# Tuning a nanobody against prefoldin subunit 1

The starting design was a 112-residue nanobody (VHH) modeled against prefoldin subunit 1 from the rust fungi, Pucciniales. Both the structures and the effects on binding described here were computed, and nothing was measured. Residues are numbered sequentially along each chain, without an antibody numbering scheme.

Target sequence, possibly one domain of the protein: MSNDQQNDEIRNILGQLQRQARDVTRELTRCRAELGHKVRVARQSSLTLTELNKLATGDIRFYQPVGKMFMLKSRTSIDDGLKTKQKSAEDDVNKLITRIKSLEAEVEANQRALKEIVRSIDMESRPV

Starting nanobody: EVQLVESGGGLVQAGGSLRLSCVASGITISGNILAWYRQPPGNERDWVATILFVETFYADSVKGRFTVSRDNAKNTLYLQMNSLEPEDTATYYCWDRTNRIWGQGTLVTVSS

Modelled complex:
């Protein structure tokens, strides 16, 4: 009688822990993939800036695609655009790292709660 | 010597709010698996909510309306009940699953 109600409690808690674990793992996978992408963008922008710095000054014209057209841009405008792109990617990386650490903590909390629930079941079944 | 004592029950109108307390003596509740159960008149004791560390779990019938919490410094478990309905009428018990101790219960009556 009371054991049936306590079994319903445990089933509900385990079901909620399982759902939480699935949701957090899915979000963690998504954040880790996005982190990898943003790191590559930041590195690509940095490498491009380094190569542009090797170019001689003078009558070199730079064109950037804008949709299906090209826009003439100064070297300073190209450098500033790349620096902005690099900074934005680095900021996104920092936000993602913080989010990933938070999600990893949620995984650990979920695992700890599961361990304690299982431990309480083992103690319930011990002989008197 | 070891006991859990509920308080805060009473008569409240539908749509109202009530906060239950469960004070532990003779034991420390920090780190324990703590729960609220309720027994409607003439029915079996039903699970309401459980707290484990900072994680909280609720029966579907009370999710979004009830909030379980605890204050380890005061050795007290709480149940905040909002948007109360007549079917919430029951004797509410606190349960320390870790030590397997029931409280004495506090009656909540919700009038229409």
């Amino acid at each position: 009688m009371s054991n049936d109600q306590q079994n319903d409690e445990i089933r509900n808690i385990l079901g909620q822990l399982q759902r939480q674990a699935r949701d957090v793992t899915r979000e963690l996978t998504r954040c880790r993939a996005e982190l990898g992408h943003k790191v590559r963008v930041a590195r690509q922008s940095s490498l491009t800036l380094t190569e542009l710095n090797k170019l001689a000054t003078g009558d070199i014209r730079f064109y950037q695609p804008v949709g299906k057209m090209f826009m003439l841009k100064s070297r300073t405008s190209i450098d500033d655009g790349l620096k902005t792109k690099q900074k934005s990617a680095e900021d996104d990386v920092n936000k993602l790292i913080t989010r990933i650490k938070s999600l990893e903590a949620e995984v650990e909390a979920n695992q700890r709660a599961l361990k304690e629930i299982v431990r309480s079941i083992d103690m319930e079944s011990r002989p008197v | 010597e070891v006991q859990l004592v509920e308080s805060g029950g009473g008569l409240v109108q539908a749509g109202g709010s009530l906060r239950l307390s469960c004070v532990a003596s003779g034991i420390t509740i920090s780190g324990n698996i703590l729960a609220w159960y309720r027994q409607p008149p003439g029915n079996e004791r039903d699970w309401v909510a459980t707290i484990l560390f900072v994680e909280t779990f609720y029966a579907d019938s009370v999710k979004g309306r009830f909030t379980v919490s605890r204050d380890n410094a005061k050795n007290t478990l709480y149940l905040q009940m909002n948007s109360l309905e007549p079917e919430d009428t029951a004797t509410y018990y606190c349960w320390d699953r870790t030590n397997r101790i029931w409280g004495q219960g506090t009656l909540v009556t919700v009038s229409s």

The nanobody sat across two helices, one from each end of the target chain. Its framework residues Y37, E44 and W47 met the N-terminal helix around target Q5, Q6, E9 and N12. CDR2 spanned both helices, with T50 and F57 against target I13, and L52 and F53 near target E116. I33 in CDR1 rested on target I117, while R97 and R100 in CDR3 reached target E124.

Each candidate was built from the best design so far, called the current lead, and compared with it.

## CDR2 across the two helices

The replacement L52I seemed favorable to predicted binding. Leucine at this CDR2 position had lain against target A113, E116 and I117. Isoleucine kept the two nonpolar partners and dropped E116, while binder E55 gained a contact with A113. Branching closer to the backbone may have given a neater fit to this hydrophobic patch. The candidate became the current lead.

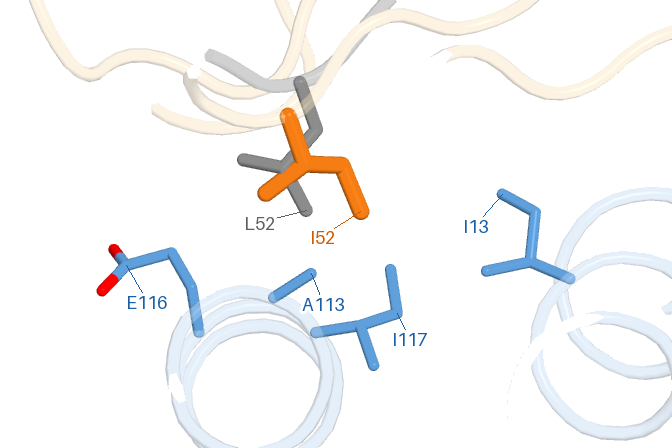
L52I beside target I13, A113, E116 and I117, with the old side chain in gray, the new one in orange and target residues in blue. The close-ups each come from a single predicted structure, whose polar contacts are dashed; a bond that most other predictions lack is treated as absent in the text.

For F57N, the predicted outcome was a large loss of affinity. The CDR2 phenylalanine had covered target I13, Q16 and L17, and with asparagine the complex could not be modeled reliably. A small polar amide was probably a poor cover for the hydrophobic I13 and L17. The lead kept F57.

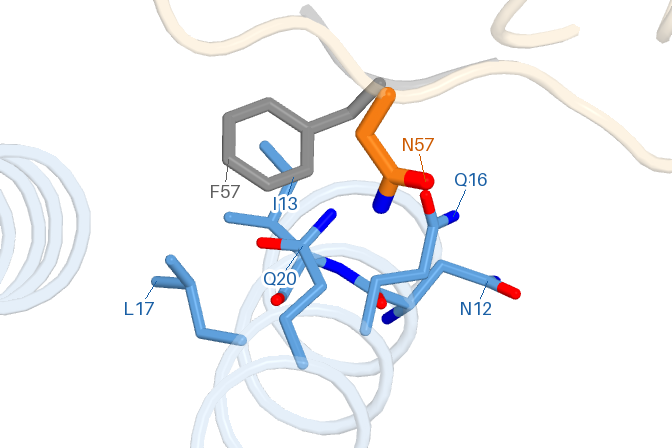
F57N overlaid on the lead's pose, near target I13, Q16 and L17.

The Y58A variant and the current lead were predicted to bind about equally. This CDR2 tyrosine had hydrogen-bonded to target Q16 through its backbone, whereas alanine made no consistent contact. Other contacts shifted, with binder R45 taking over from E44 in bonding to target Q5. The aromatic ring apparently contributed little, but its removal offered no advantage, so Y58 stayed.

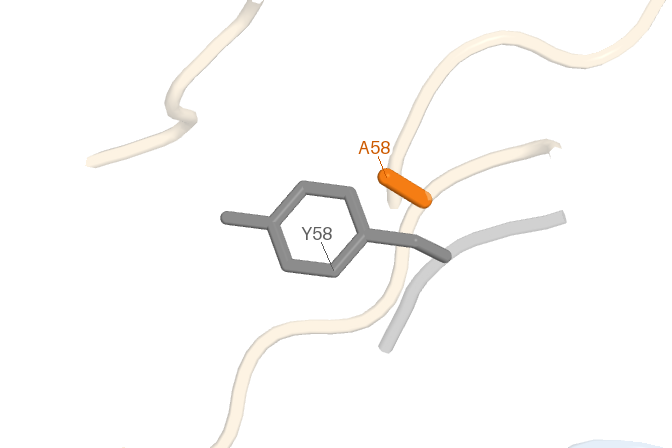
Y58A, with no target residue close enough to be drawn.

## CDR2 and the CDR3 arginines

Modeled together, T50V and R100Y appeared to impair binding severely. T50 in CDR2 had hydrogen-bonded to target E9 and touched I13. R100 in CDR3 had bonded to the backbone of target M123 and leaned on E124. The candidate yielded no trustworthy binding arrangement. Valine lacks threonine's hydroxyl and tyrosine lacks arginine's charge, so either or both could have been responsible. Neither was kept.

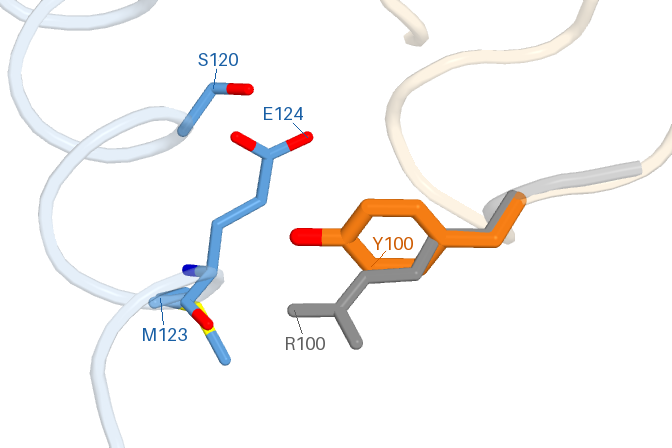
R100Y overlaid on the lead's pose, near target S120, M123 and E124.

Put simply, R97E made the nanobody stick far less tightly in the prediction. This CDR3 arginine had lain along target I10 and S120, hydrogen-bonded to S120 and formed a salt bridge with E124. With glutamate, the model no longer settled on a convincing complex. Reversing the charge presumably turned attraction to E124 into repulsion, and the replacement was dropped.

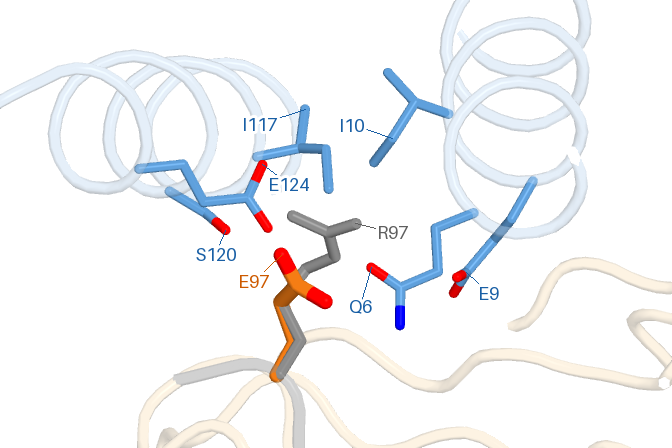
R97E overlaid on the lead's pose, among target E9, I10, S120 and E124.

With T50K, the nanobody was expected to bind much less readily. Threonine's hydrogen bond to target E9 and its contact with I13 gave way to an uncertain placement of the whole binder. Lysine could in principle pair with E9, but its long, charged side chain probably did not fit beside the nonpolar I13. T50 remained.

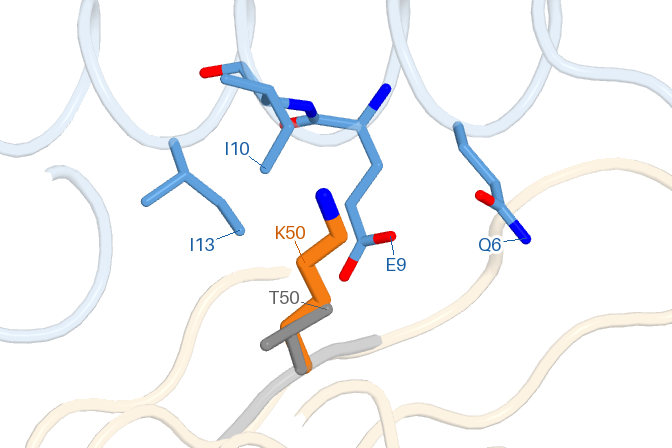
T50K overlaid on the lead's pose, near target Q6, E9, I10 and I13.

In the current lead, I52P seemed strongly unfavorable to computed binding. Isoleucine had rested on target A113 and I117, but the proline candidate gave no dependable complex. Proline has less reach, restricts the backbone and lacks an amide hydrogen, so it may have both uncovered the patch and distorted CDR2. The lead kept I52.

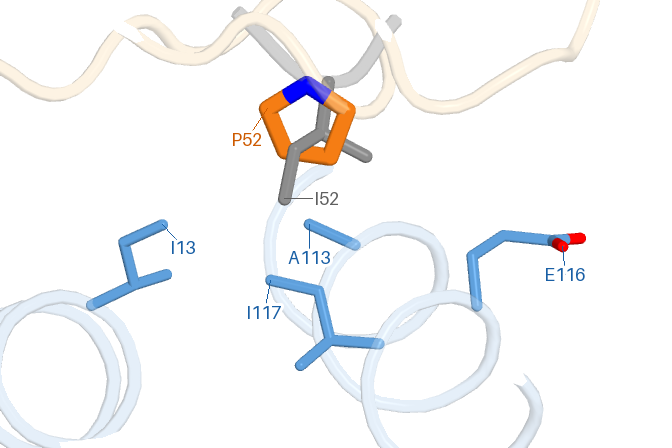
I52P beside target I13, A113, E116 and I117.

For E55T, the prediction was a gain of affinity. Both glutamate and threonine at this CDR2 position touched target A113, so the immediate contacts did not explain the gain. A short, neutral side chain may have suited the spot better than a long acid. In later models, T55 also hydrogen-bonded to target N110 and the backbone of A109. This candidate became the current lead.

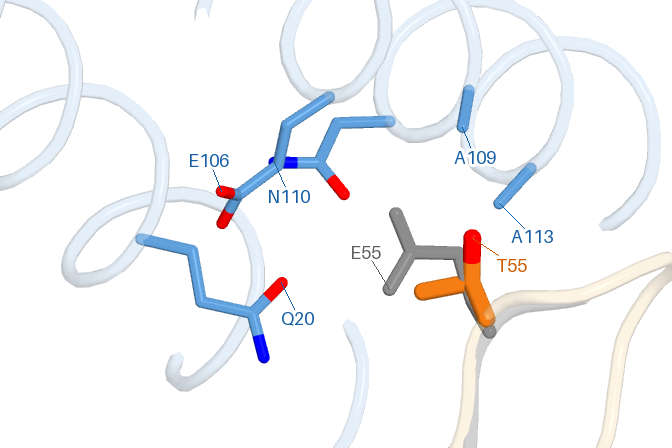
E55T near target E106, A109, N110 and A113.

Against that lead, the R97T variant was predicted to bind more weakly. Threonine only grazed target E9 and S120, losing arginine's contact with I10, hydrogen bond to S120 and salt bridge to E124. A new contact between binder W47 and target I13 did not make up for this. Since the neutral replacement cost less than glutamate had, the position appeared to reward length and positive charge and to penalize negative charge. R97 stayed.

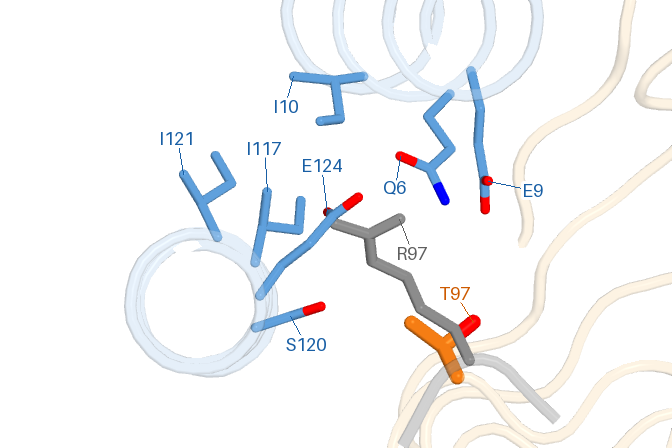
R97T among target E9, I10, S120 and E124.

## CDR1 and the surface around target L17

N32P and F57L, modeled as a pair, appeared to enhance binding. In CDR1, asparagine had made no lasting contact, whereas proline settled against target E116. In CDR2, leucine kept target Q16 and L17 but exchanged I13 for Q20.

The neighbors adjusted too. Binder I33 reached target I10, and W47 moved from target E9 onto I13 and Q16, while binder Y37 and E44 let go of target Q5. The pair seemed to have reseated the nanobody on more hydrophobic surface, although this candidate alone could not divide the credit. Both replacements entered the current lead.

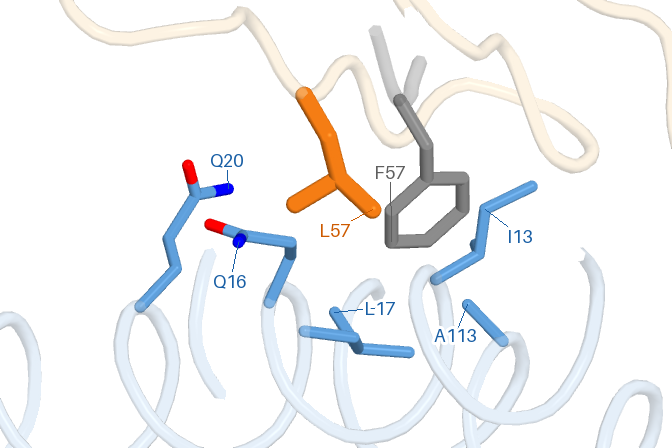
F57L beside target I13, Q16, L17 and Q20.

In short, P32S made the nanobody hold the target less tightly in the model. Serine lost proline's contact with target E116. The recently gained contacts of binder I33 with target I10, and of W47 with I13 and Q16, also disappeared, while bonds to target Q5 formed. Proline's rigid ring may therefore have helped position CDR1 as well as touching the target. P32 was retained.

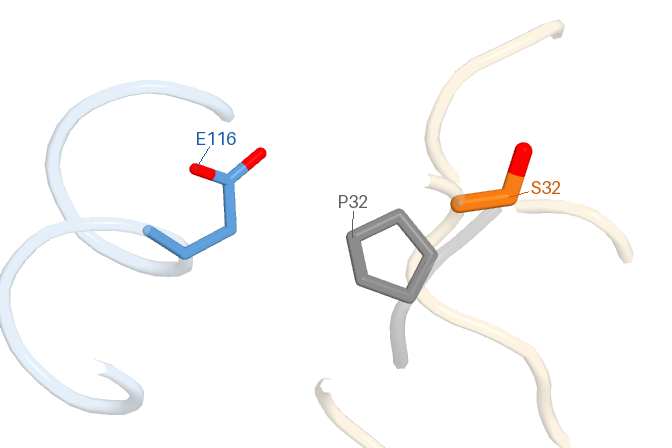
P32S beside target E116.

With the reversion L57F, the nanobody was predicted to bind less readily. Phenylalanine touched target I13 and L17, in place of leucine's Q16, L17 and Q20. Binder I33 lost target I117, W47 lost Q16, and T55 lost its bond to the A109 backbone, despite a few gains nearer the target's N-terminus. This candidate isolated position 57: with P32 present, leucine was preferred, perhaps because the larger ring shifted its neighbors. L57 stayed.

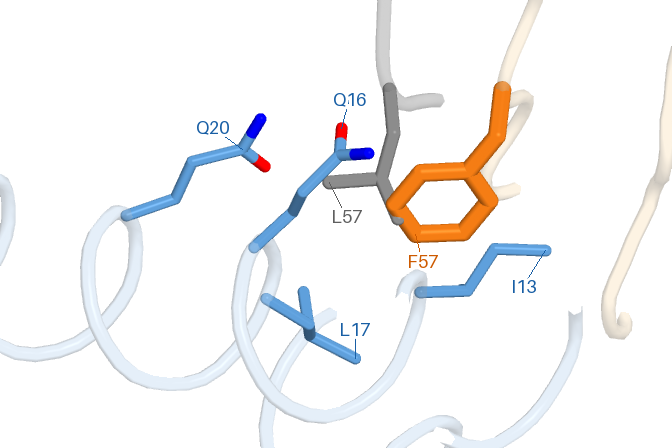
L57F beside target I13, Q16, L17 and Q20.

The combination of L57I and R100L seemed unfavorable to predicted binding. Isoleucine at 57 kept target Q16 and L17 but traded Q20 for I13. R100, which in this lead hydrogen-bonded to target N3 and lay against Q6, gave way to a leucine that merely brushed E124. Binder T55 also lost its bond to target N110. Either the altered branching at 57 or the missing polar group at 100 could have explained the decline, and neither replacement was kept.

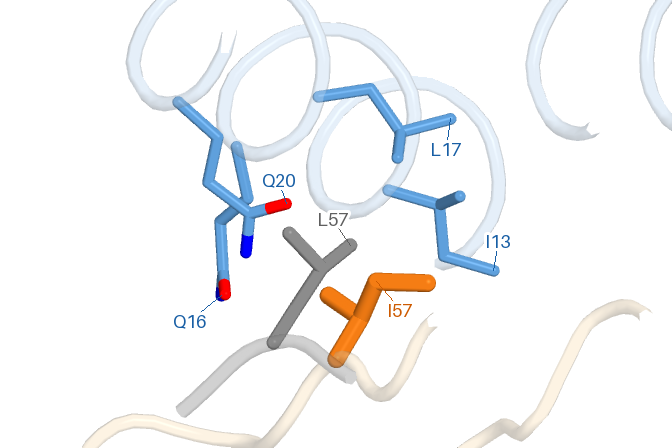
L57I beside target I13, Q16, L17 and Q20.

## The loops along the C-terminal helix

For F53L, the predicted outcome was essentially no change in affinity. Leucine at this CDR2 position lay against target R112 and E116 just as phenylalanine had, although binder I33 and I52 lost touch with E116. An aromatic ring seemed unnecessary beside these charged residues. The lead kept F53.

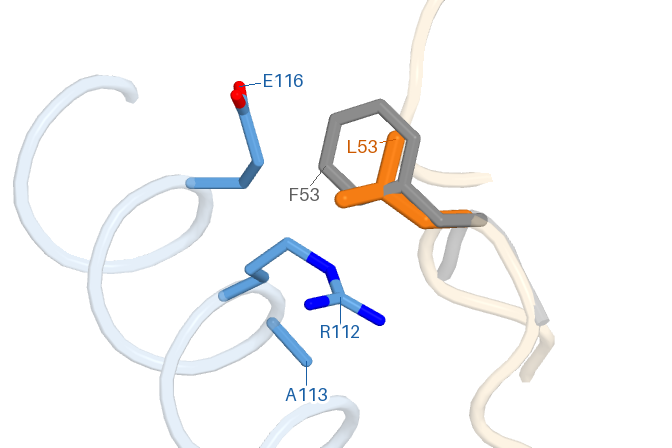
F53L near target R112, A113 and E116.

The F53G variant and the current lead were also expected to bind about the same. Glycine gave up the contacts with target R112 and E116, and a few others faded, including that of binder R100 with target Q6. Since even removing the side chain was tolerated, its contacts with these flexible, probably exposed residues seemed to add little. F53 again remained.

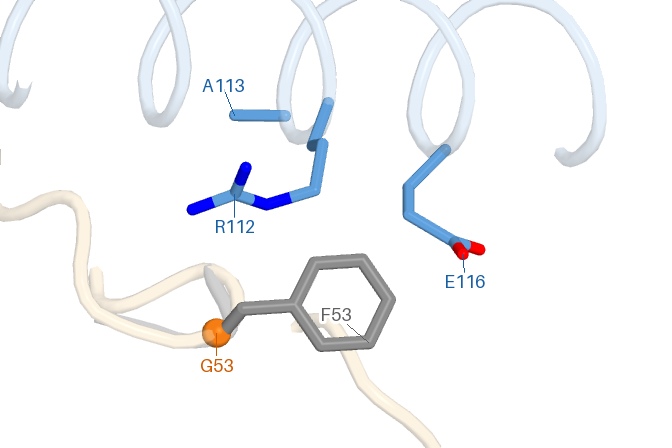
F53G near target R112, A113 and E116.

When P32Y and V54N were modeled together, they appeared to impair binding greatly. Tyrosine in CDR1 did not hold proline's contact with target E116, and asparagine in CDR2 lost valine's faint touch on A109. As with P32S, binder I33 left target I10 and W47 left Q16. Here T55 lost its bond to target N110 as well. The pattern fitted a structural role for proline, but V54N may have shared responsibility. Both were discarded.

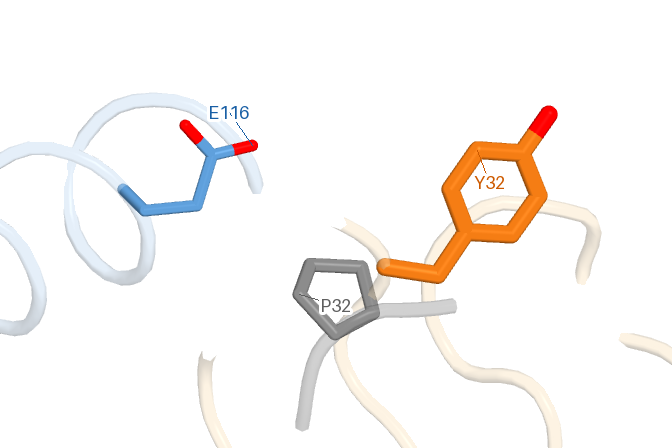
P32Y beside target E116.

Put plainly, T50K with I52M made the nanobody stick far less tightly in the prediction. In the lead, T50 touched target I13, and I52 lay on A113, E116 and I117. The candidate could not be placed on the target with any certainty. T50K alone had done comparable damage in an earlier lead, so lysine was a sufficient likely cause, and methionine's effect remained unknown. Neither was adopted.

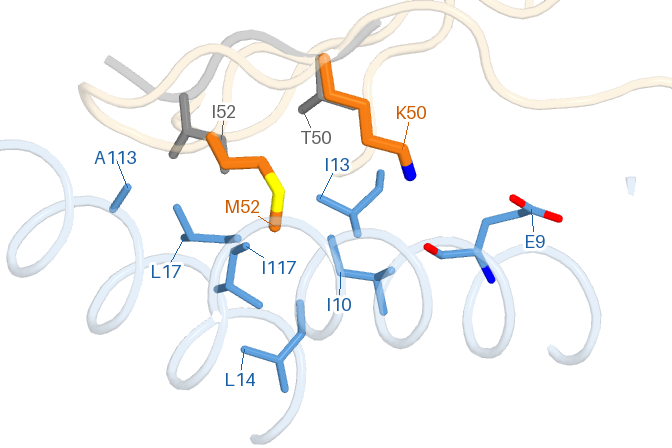
T50K and I52M overlaid on the lead's pose, near target E9, I13, A113 and I117.

## The whole interface

The best design carried N32P, L52I, E55T and F57L. Its interface was modeled with confidence, and its predicted binding was far better than that of the starting design.

Final nanobody: EVQLVESGGGLVQAGGSLRLSCVASGITISGPILAWYRQPPGNERDWVATIIFVTTLYADSVKGRFTVSRDNAKNTLYLQMNSLEPEDTATYYCWDRTNRIWGQGTLVTVSS

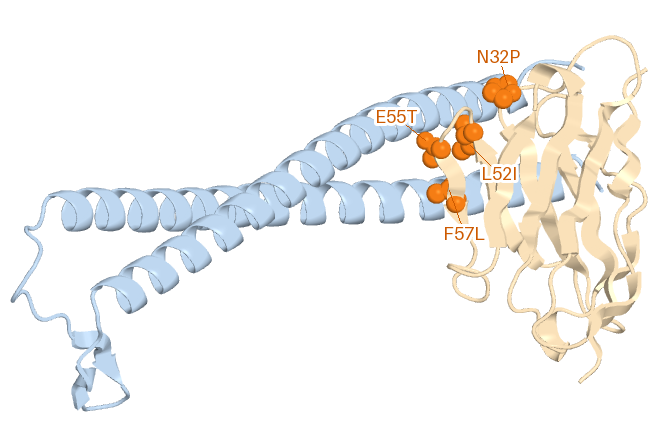
The final complex, with the target in pale blue, the nanobody in pale orange and the side chains that differ from the start as orange spheres.

On this target, the predictions favored covering the hydrophobic surface of both helices with well-fitted aliphatic side chains. Binder I52 suited target A113 and I117, and L57 suited the area around target L17. Proline was favored at binder position 32, beside target E116, and compact threonines at 50 and 55. Binder I33, Y37, W47 and W95 supported the interface but were never varied.

The clearest polar preference was for arginine at binder position 97, long enough to bond with target S120 and pair with E124. R100 was replaced only alongside other changes, so its own value stayed uncertain. Positions 53 and 58 tolerated much smaller residues.

The predictions argued most strongly against an acid at binder position 97, lysine at 50, proline at 52 and a small polar residue such as asparagine at 57. They favored a nanobody with a firm CDR1, a closely fitted CDR2 and a positive charge reaching from CDR3 to target E124.